Designing a minibinder against a DUF3303 domain-containing protein

The target is a DUF3303 domain-containing protein from Desulfobacterales bacterium SG8_35_2, and the sequence shown may be just one domain of it.

Target sequence: MLFLCYWELNENMPSIQHMGVAKMLTEAGLFPPPGVEMIRFDKTPSNWGVTVFKADSVEAATSLIGMWRVAAPGFFKKVKMSPAMPVKESAALGAKLYKSIKEAEAQMKQKEAAPAK

The starting design is a helical minibinder of 70 residues: SPANVFPVLARAFRLARKHGDFRGAFRIIDRLRRRVGDRHPQLARSTRFARAVLRQAYRRWARRNGLRPS

Co-folded model of the target and the binder:
Amino acid sequence: MLFLCYWELNENMPSIQHMGVAKMLTEAGLFPPPGVEMIRFDKTPSNWGVTVFKADSVEAATSLIGMWRVAAPGFFKKVKMSPAMPVKESAALGAKLYKSIKEAEAQMKQKEAAPAK
Amino acid sequence: SPANVFPVLARAFRLARKHGDFRGAFRIIDRLRRRVGDRHPQLARSTRFARAVLRQAYRRWARRNGLRPS
Repeated sequence: MLFLCYWELNENMPSIQHMGVAKMLTEAGLFPPPGVEMIRFDKTPSNWGVTVFKADSVEAATSLIGMWRVAAPGFFKKVKMSPAMPVKESAALGAKLYKSIKEAEAQMKQKEAAPAK
Repeated sequence: SPANVFPVLARAFRLARKHGDFRGAFRIIDRLRRRVGDRHPQLARSTRFARAVLRQAYRRWARRNGLRPS
């Protein structure tokens, strides 16, 4: 399952500490957690970033973010994470749904045209 | 310096995981906990977290090597 995560680092925590937490979690063998495939892990100069990943479960996805909160309380100022679908897959699903609606509409028109007897 | 807590914790984990030196890793963390004390509550929590993680890593290592973890 694909997830998108937007995060903002807490500016009350010095930048050197942000990097230190990342190194600690990596050296501890905690990051990334089991059941997670990292796709993107991008930080901007403005202390926010995005993580794009696949996770086998909500628990695995939650662990990816939660380990930072547990390891370093106050690490994040804001986190917004959600399952997501690639735009191409969303478009394909939309086309399939539209076709199904058109078939159902055609069947309803056939029933409406049929003599009531 | 409070800014150096996490790099020191990372070094402790490297000693344990890369070099098998769990005793040295615990000494590093325990010295750091004493230095942080109650002056920096959030860093104290981070240090306690790190120690708990190291203890679980040690217990797994001890079991793999036929030892009784304490």

The site comprises a helical stretch of the target from I16 to A28, the loop residues G29 and L30, and a patch from V70 to P73 where another helix runs into a loop. The binder faces it with helices 1 and 3. All structures and binding effects described here come from computation, and none has been checked by experiment. Each mutant is compared with the baseline, the best design up to that point.

What does F6Q do? In binder helix 1, F6 lies against target Q17, G20, V21, M24 and A72.

Prediction: Computed binding goes down sharply, and the mutant cannot be placed reliably on the target. Flexible, polar glutamine is probably a poor substitute for a broad ring on this mostly nonpolar surface.

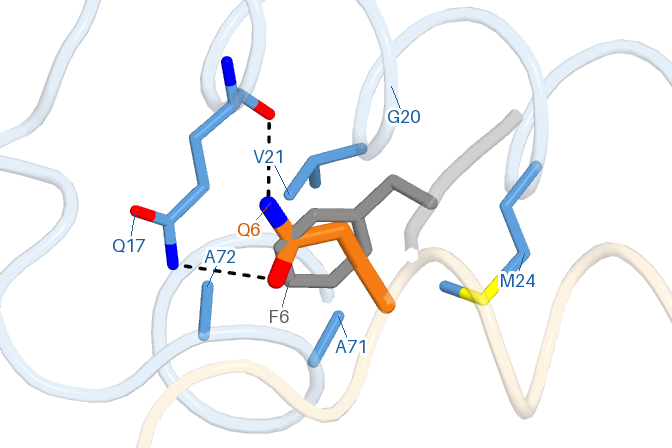
F6Q near target Q17, G20, V21, M24 and A72, with the old side chain in gray, the new one in orange and target residues in blue. Only one of the repeated predictions is pictured each time, with dashes for its possible hydrogen bonds; the description keeps to bonds found in a majority of the models.

How does R17L fare? Binder R17, in helix 1, hydrogen-bonds to the backbone of target E27 and touches A28.

Prediction: The mutant is predicted to bind far more weakly, with no dependable docked structure. Leucine's side chain cannot donate a hydrogen bond, which may explain the loss.

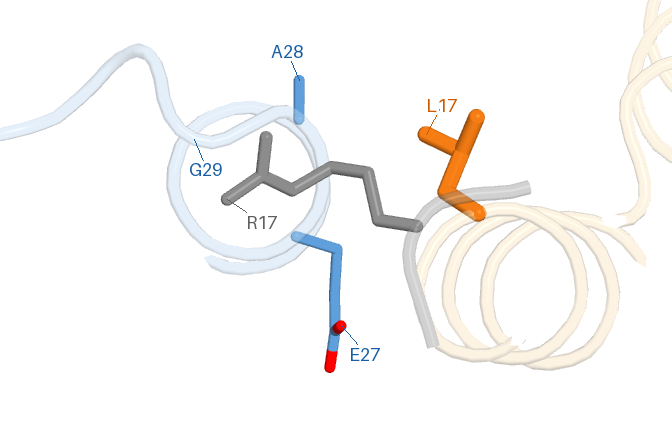
R17L beside target E27, A28 and G29.

What follows from A3V? Binder A3, in the loop before helix 1, only grazes target I16 and Q17.

Prediction: Computed binding is essentially unchanged, and A3 stays. Valine just brushes Q17, so its extra bulk seems to find little to touch.

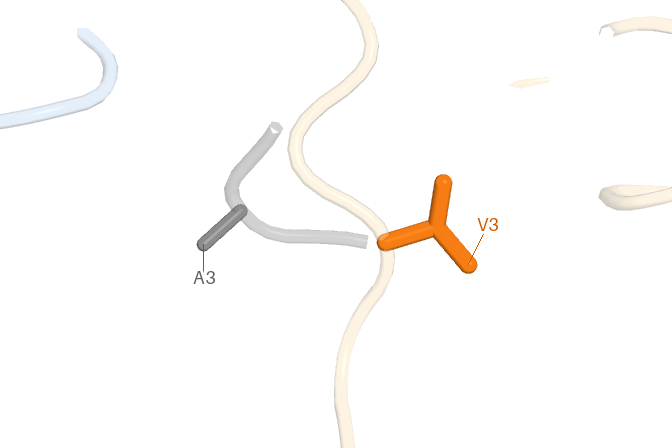
A3V on the binder, with no target residue near enough to be drawn.

What is the effect of Q42N? Binder Q42, in helix 3, rests against target P73.

Prediction: Predicted affinity rises, and Q42N enters the baseline. Asparagine offers the same amide on a shorter side chain and still meets P73, so the contacts do not explain the gain.

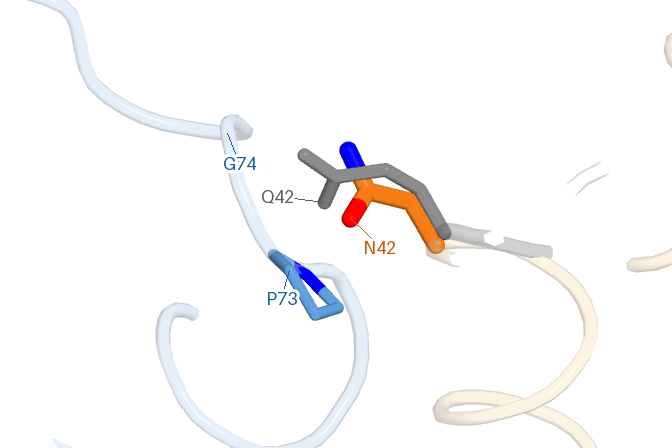
Q42N next to target P73 and G74.

What happens with F49K? In the baseline, F49 of binder helix 3 contacts target M24, L30, V70 and A71.

Prediction: The mutation is predicted to diminish binding greatly, leaving the arrangement of the complex uncertain. Lysine removes the ring and brings a charge to a hydrophobic patch, and both changes are likely to be costly.

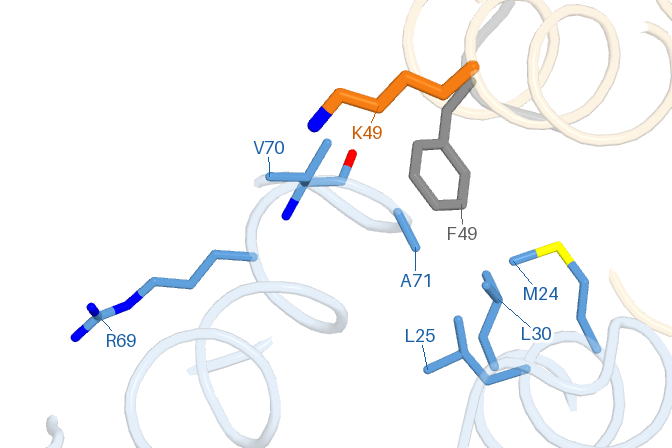
F49K with target M24, L30, V70 and A71.

How does A10V compare? Binder A10, in helix 1, sits against target K23, M24 and E27.

Prediction: By the score this mutant is far inferior, and its placement is unreliable. The two helices may approach too closely here to admit a branched side chain. Valine also favors a helix less than alanine does.

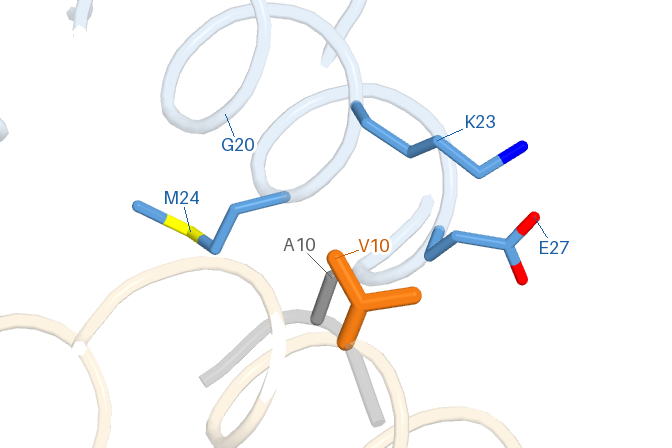
A10V facing target G20, K23, M24 and E27.

What does F49L do? It puts an aliphatic side chain where the binder's ring meets target M24, L30, V70 and A71.

Prediction: Predicted affinity falls steeply, and no trustworthy complex emerges. Since leucine is nonpolar too, hydrophobicity alone seems insufficient. The size and flat shape of the ring probably matter.

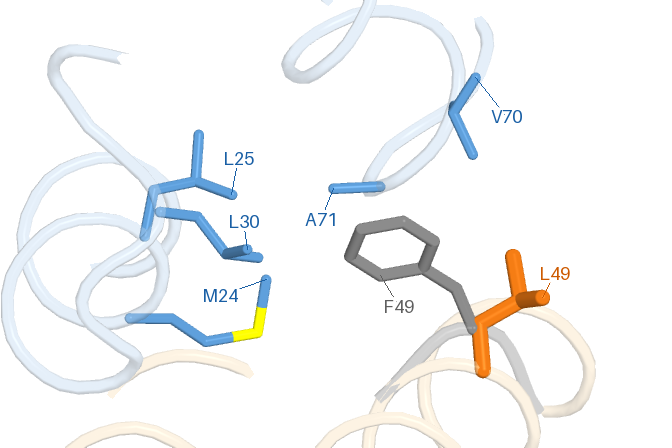
F49L near target M24, L25, L30, V70 and A71.

What comes of F6V? Binder F6 spans target Q17, G20, V21, M24 and A72, and valine is a smaller nonpolar replacement.

Prediction: This mutant is predicted to bind much more weakly and has no well-defined position on the target. A glycine such as G20 leaves room on a helix surface for a ring to lie flat, and valine is probably too short to cover that space.

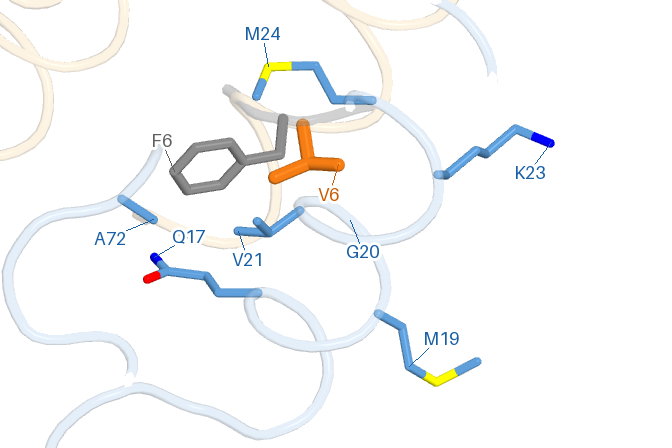
F6V with target Q17, G20, V21, M24 and A72.

How does F13S fare? In binder helix 1, F13 covers target M24, E27 and A28.

Prediction: Computed binding drops a long way, and the docking becomes uncertain. Small, polar serine presumably leaves uncovered the methionine and alanine that the ring shields from water.

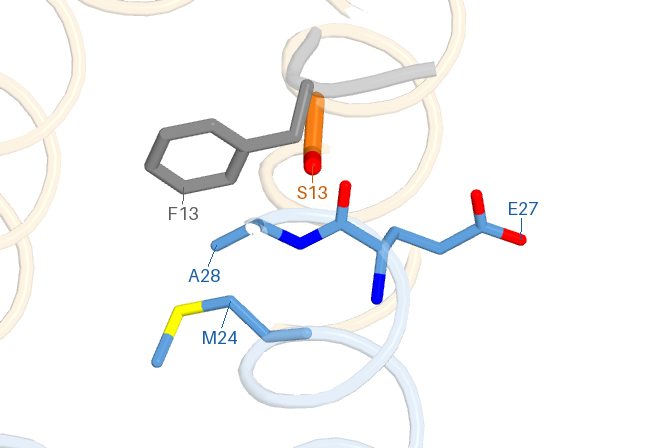
F13S opposite target M24, E27 and A28.

What is the effect of P2L? Binder P2, in the opening loop, makes a backbone hydrogen bond to target Q17.

Prediction: The mutation is predicted to boost binding and joins Q42N in the baseline. L2 has only a glancing contact with Q17 in this model, while binder P7 now reaches target G20. Removing the rigid proline may let the start of helix 1 settle differently, so the benefit could be indirect.

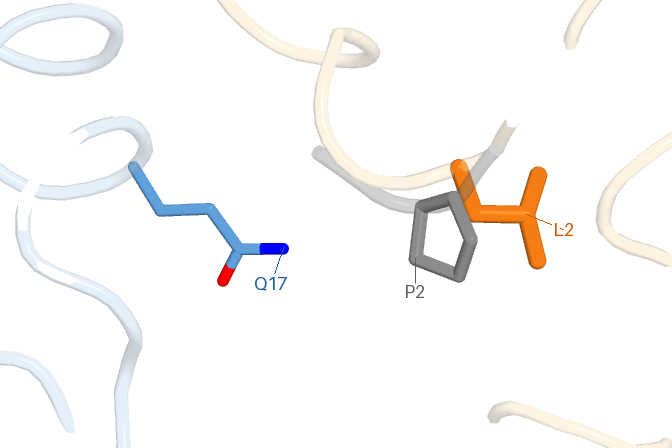
P2L beside target Q17.

What happens with F6D? Aspartate replaces the binder ring that contacts target Q17, G20, V21, M24 and A72.

Prediction: Predicted affinity plunges, with no reliable binding geometry. Besides giving up the ring, the mutant would probably have to shed water from a negative charge to fit against V21 and M24.

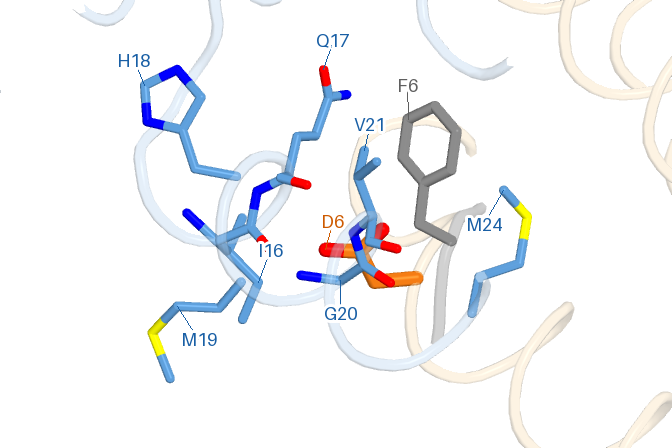
F6D near target Q17, G20, V21 and M24.

What does P7F do? Binder P7, early in helix 1, touches target G20.

Prediction: The mutant is predicted to bind more tightly, so P7F is carried forward with P2L and Q42N. F7 keeps the contact with G20 and extends to I16, M19 and K23. The likely gain is more buried nonpolar surface, to which the hydrocarbon stem of a lysine can also contribute.

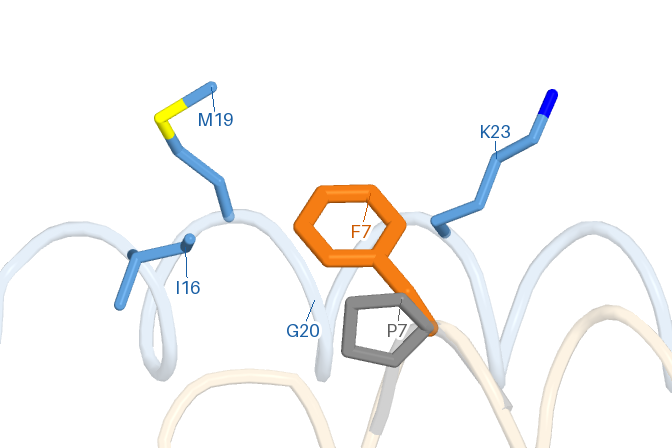
P7F with target I16, M19, G20 and K23.

How does F49Y compare? It adds a hydroxyl to the binder ring lying against target M24, L30, V70 and A71.

Prediction: Computed binding holds about level, and F49 is retained. Y49 meets V70 and A71 but no longer M24 or L30. Set beside the lysine and leucine mutants, this suggests that an aromatic ring matters more than its exact set of neighbors.

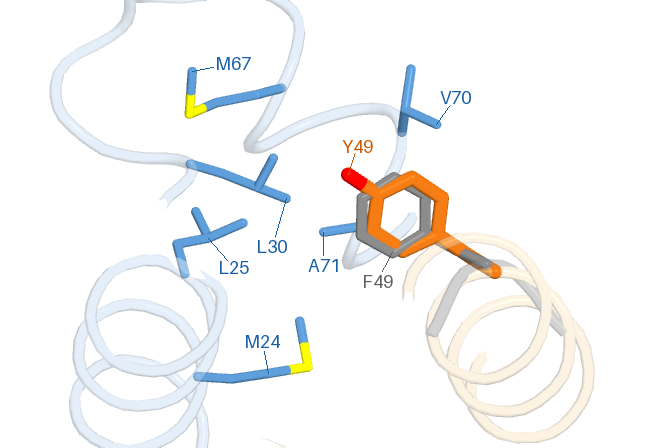
F49Y near target M24, L30, V70 and A71.

What follows from S46A? Binder S46, in helix 3, hydrogen-bonds to the backbone of target A71.

Prediction: Computed binding goes down, so the serine stays. A46 only skims A71, and binder F49 loses touch with target M24. The missing hydrogen bond is the likelier cause, since F49Y gives up the M24 contact at no clear cost.

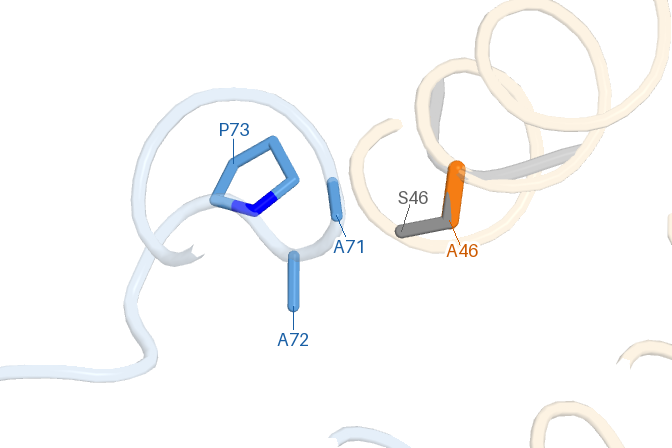
S46A beside target A71, A72 and P73.

What comes of F6Y? Tyrosine takes the place of binder F6 against target Q17, G20, V21, M24 and A72.

Prediction: By the score the two designs are about equal, and the baseline keeps F6. Y6 preserves all of those contacts. Of the replacements tried here, only the aromatic one is tolerated, which points to the ring as the key feature.

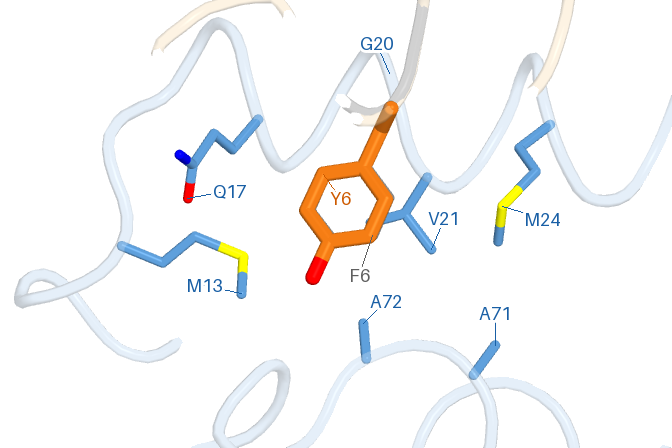
F6Y with target Q17, G20, V21, M24 and A72.

What is the effect of R45E? Binder R45, in helix 3, leans on target P73.

Prediction: Predicted affinity hardly moves, and R45 remains. E45 also touches P73. The contact probably relies on the hydrocarbon portion that both side chains have, with little regard for the charge at the tip.

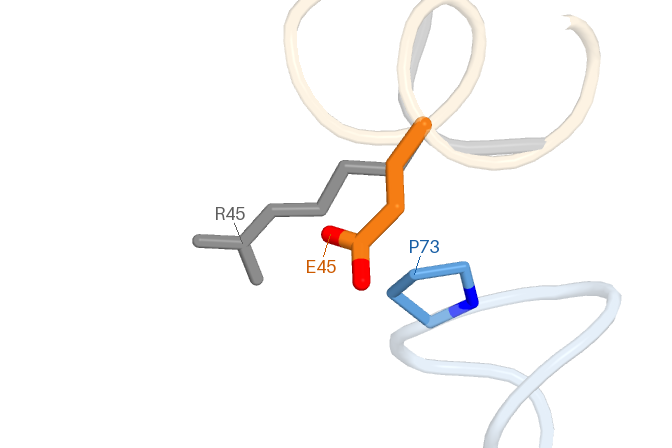
R45E next to target P73.

How does R17E fare? This reverses the charge of the binder residue that hydrogen-bonds to the backbone of target E27 and contacts A28.

Prediction: The mutation is predicted to diminish binding severely, and the models give no credible placement. Like leucine, charged glutamate has no side-chain donor for a backbone carbonyl. It may also be repelled by E27 and by the partial negative charge at the end of the target helix.

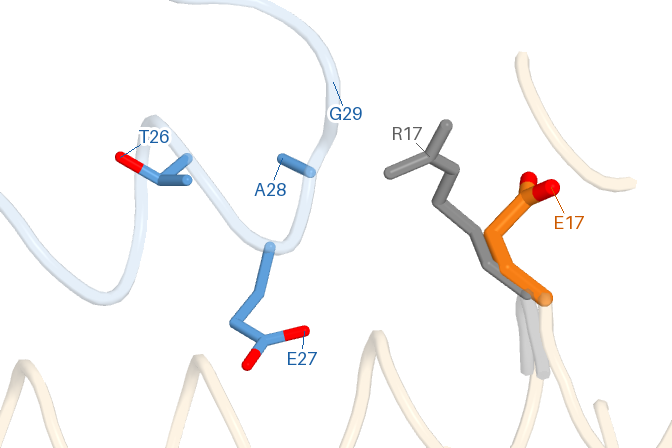
R17E near target T26, E27, A28 and G29.

What does R14Q do? In binder helix 1, R14 lies against target E27 and forms a salt bridge with it, but is also close to the positive charge of target K23.

Prediction: Computed binding stays much the same, and R14 is kept. Q14 still touches E27 and hydrogen-bonds to it. Losing the salt bridge may be offset by that bond and by relief from repulsion with K23.

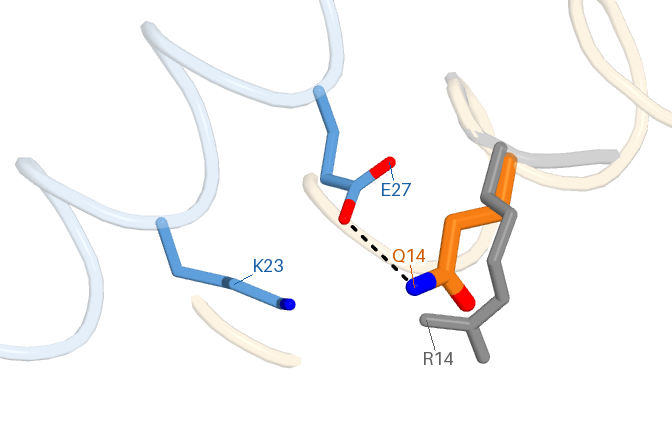
R14Q with target K23 and E27.

The best design overall carries P2L, P7F and Q42N. It is predicted to bind far more tightly than the starting design, and its interface is modeled with confidence. In this model, L2 makes a backbone hydrogen bond to target Q17.

Final sequence: SLANVFFVLARAFRLARKHGDFRGAFRIIDRLRRRVGDRHPNLARSTRFARAVLRQAYRRWARRNGLRPS

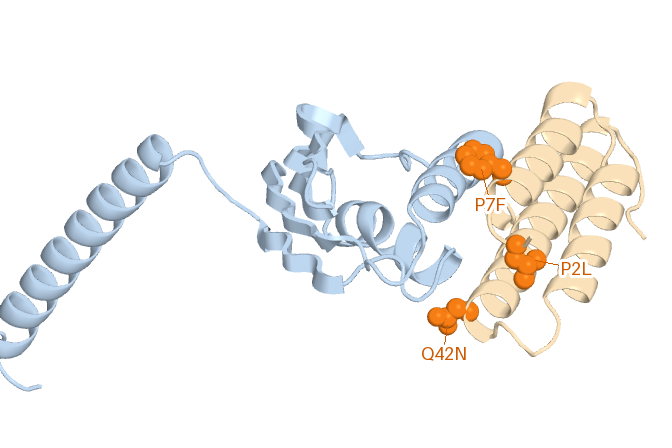
The whole final complex, with the target in pale blue, the binder in pale orange and the side chains that differ from the start as orange spheres.

For this target, the predictions favor aromatic rings over its nonpolar surface. Binder position 6, above target G20, V21 and M24, and position 49, against target V70 and A71, each accept phenylalanine or tyrosine. Phenylalanine also suits position 13, over target M24 and A28, and position 7, where it extends the interface to target I16 and M19. Among these rings, position 10 appears to need a side chain as small as alanine.

The predictions also favor hydrogen bonds to the target backbone, from binder R17 to E27 and from binder S46 to A71. At the edges, leucine is preferred to proline at binder position 2 and asparagine to glutamine at 42, for less clear reasons, while positions 3, 14 and 45 tolerate the substitutions tried. Binder L9 and V53 touch target M24 and L30, respectively, but are untested. The changes to avoid, by these models, are nonaromatic replacements at 6 and 49, a small polar residue at 13, branching at 10, and loss of the hydrogen-bonding side chain at 17 or 46.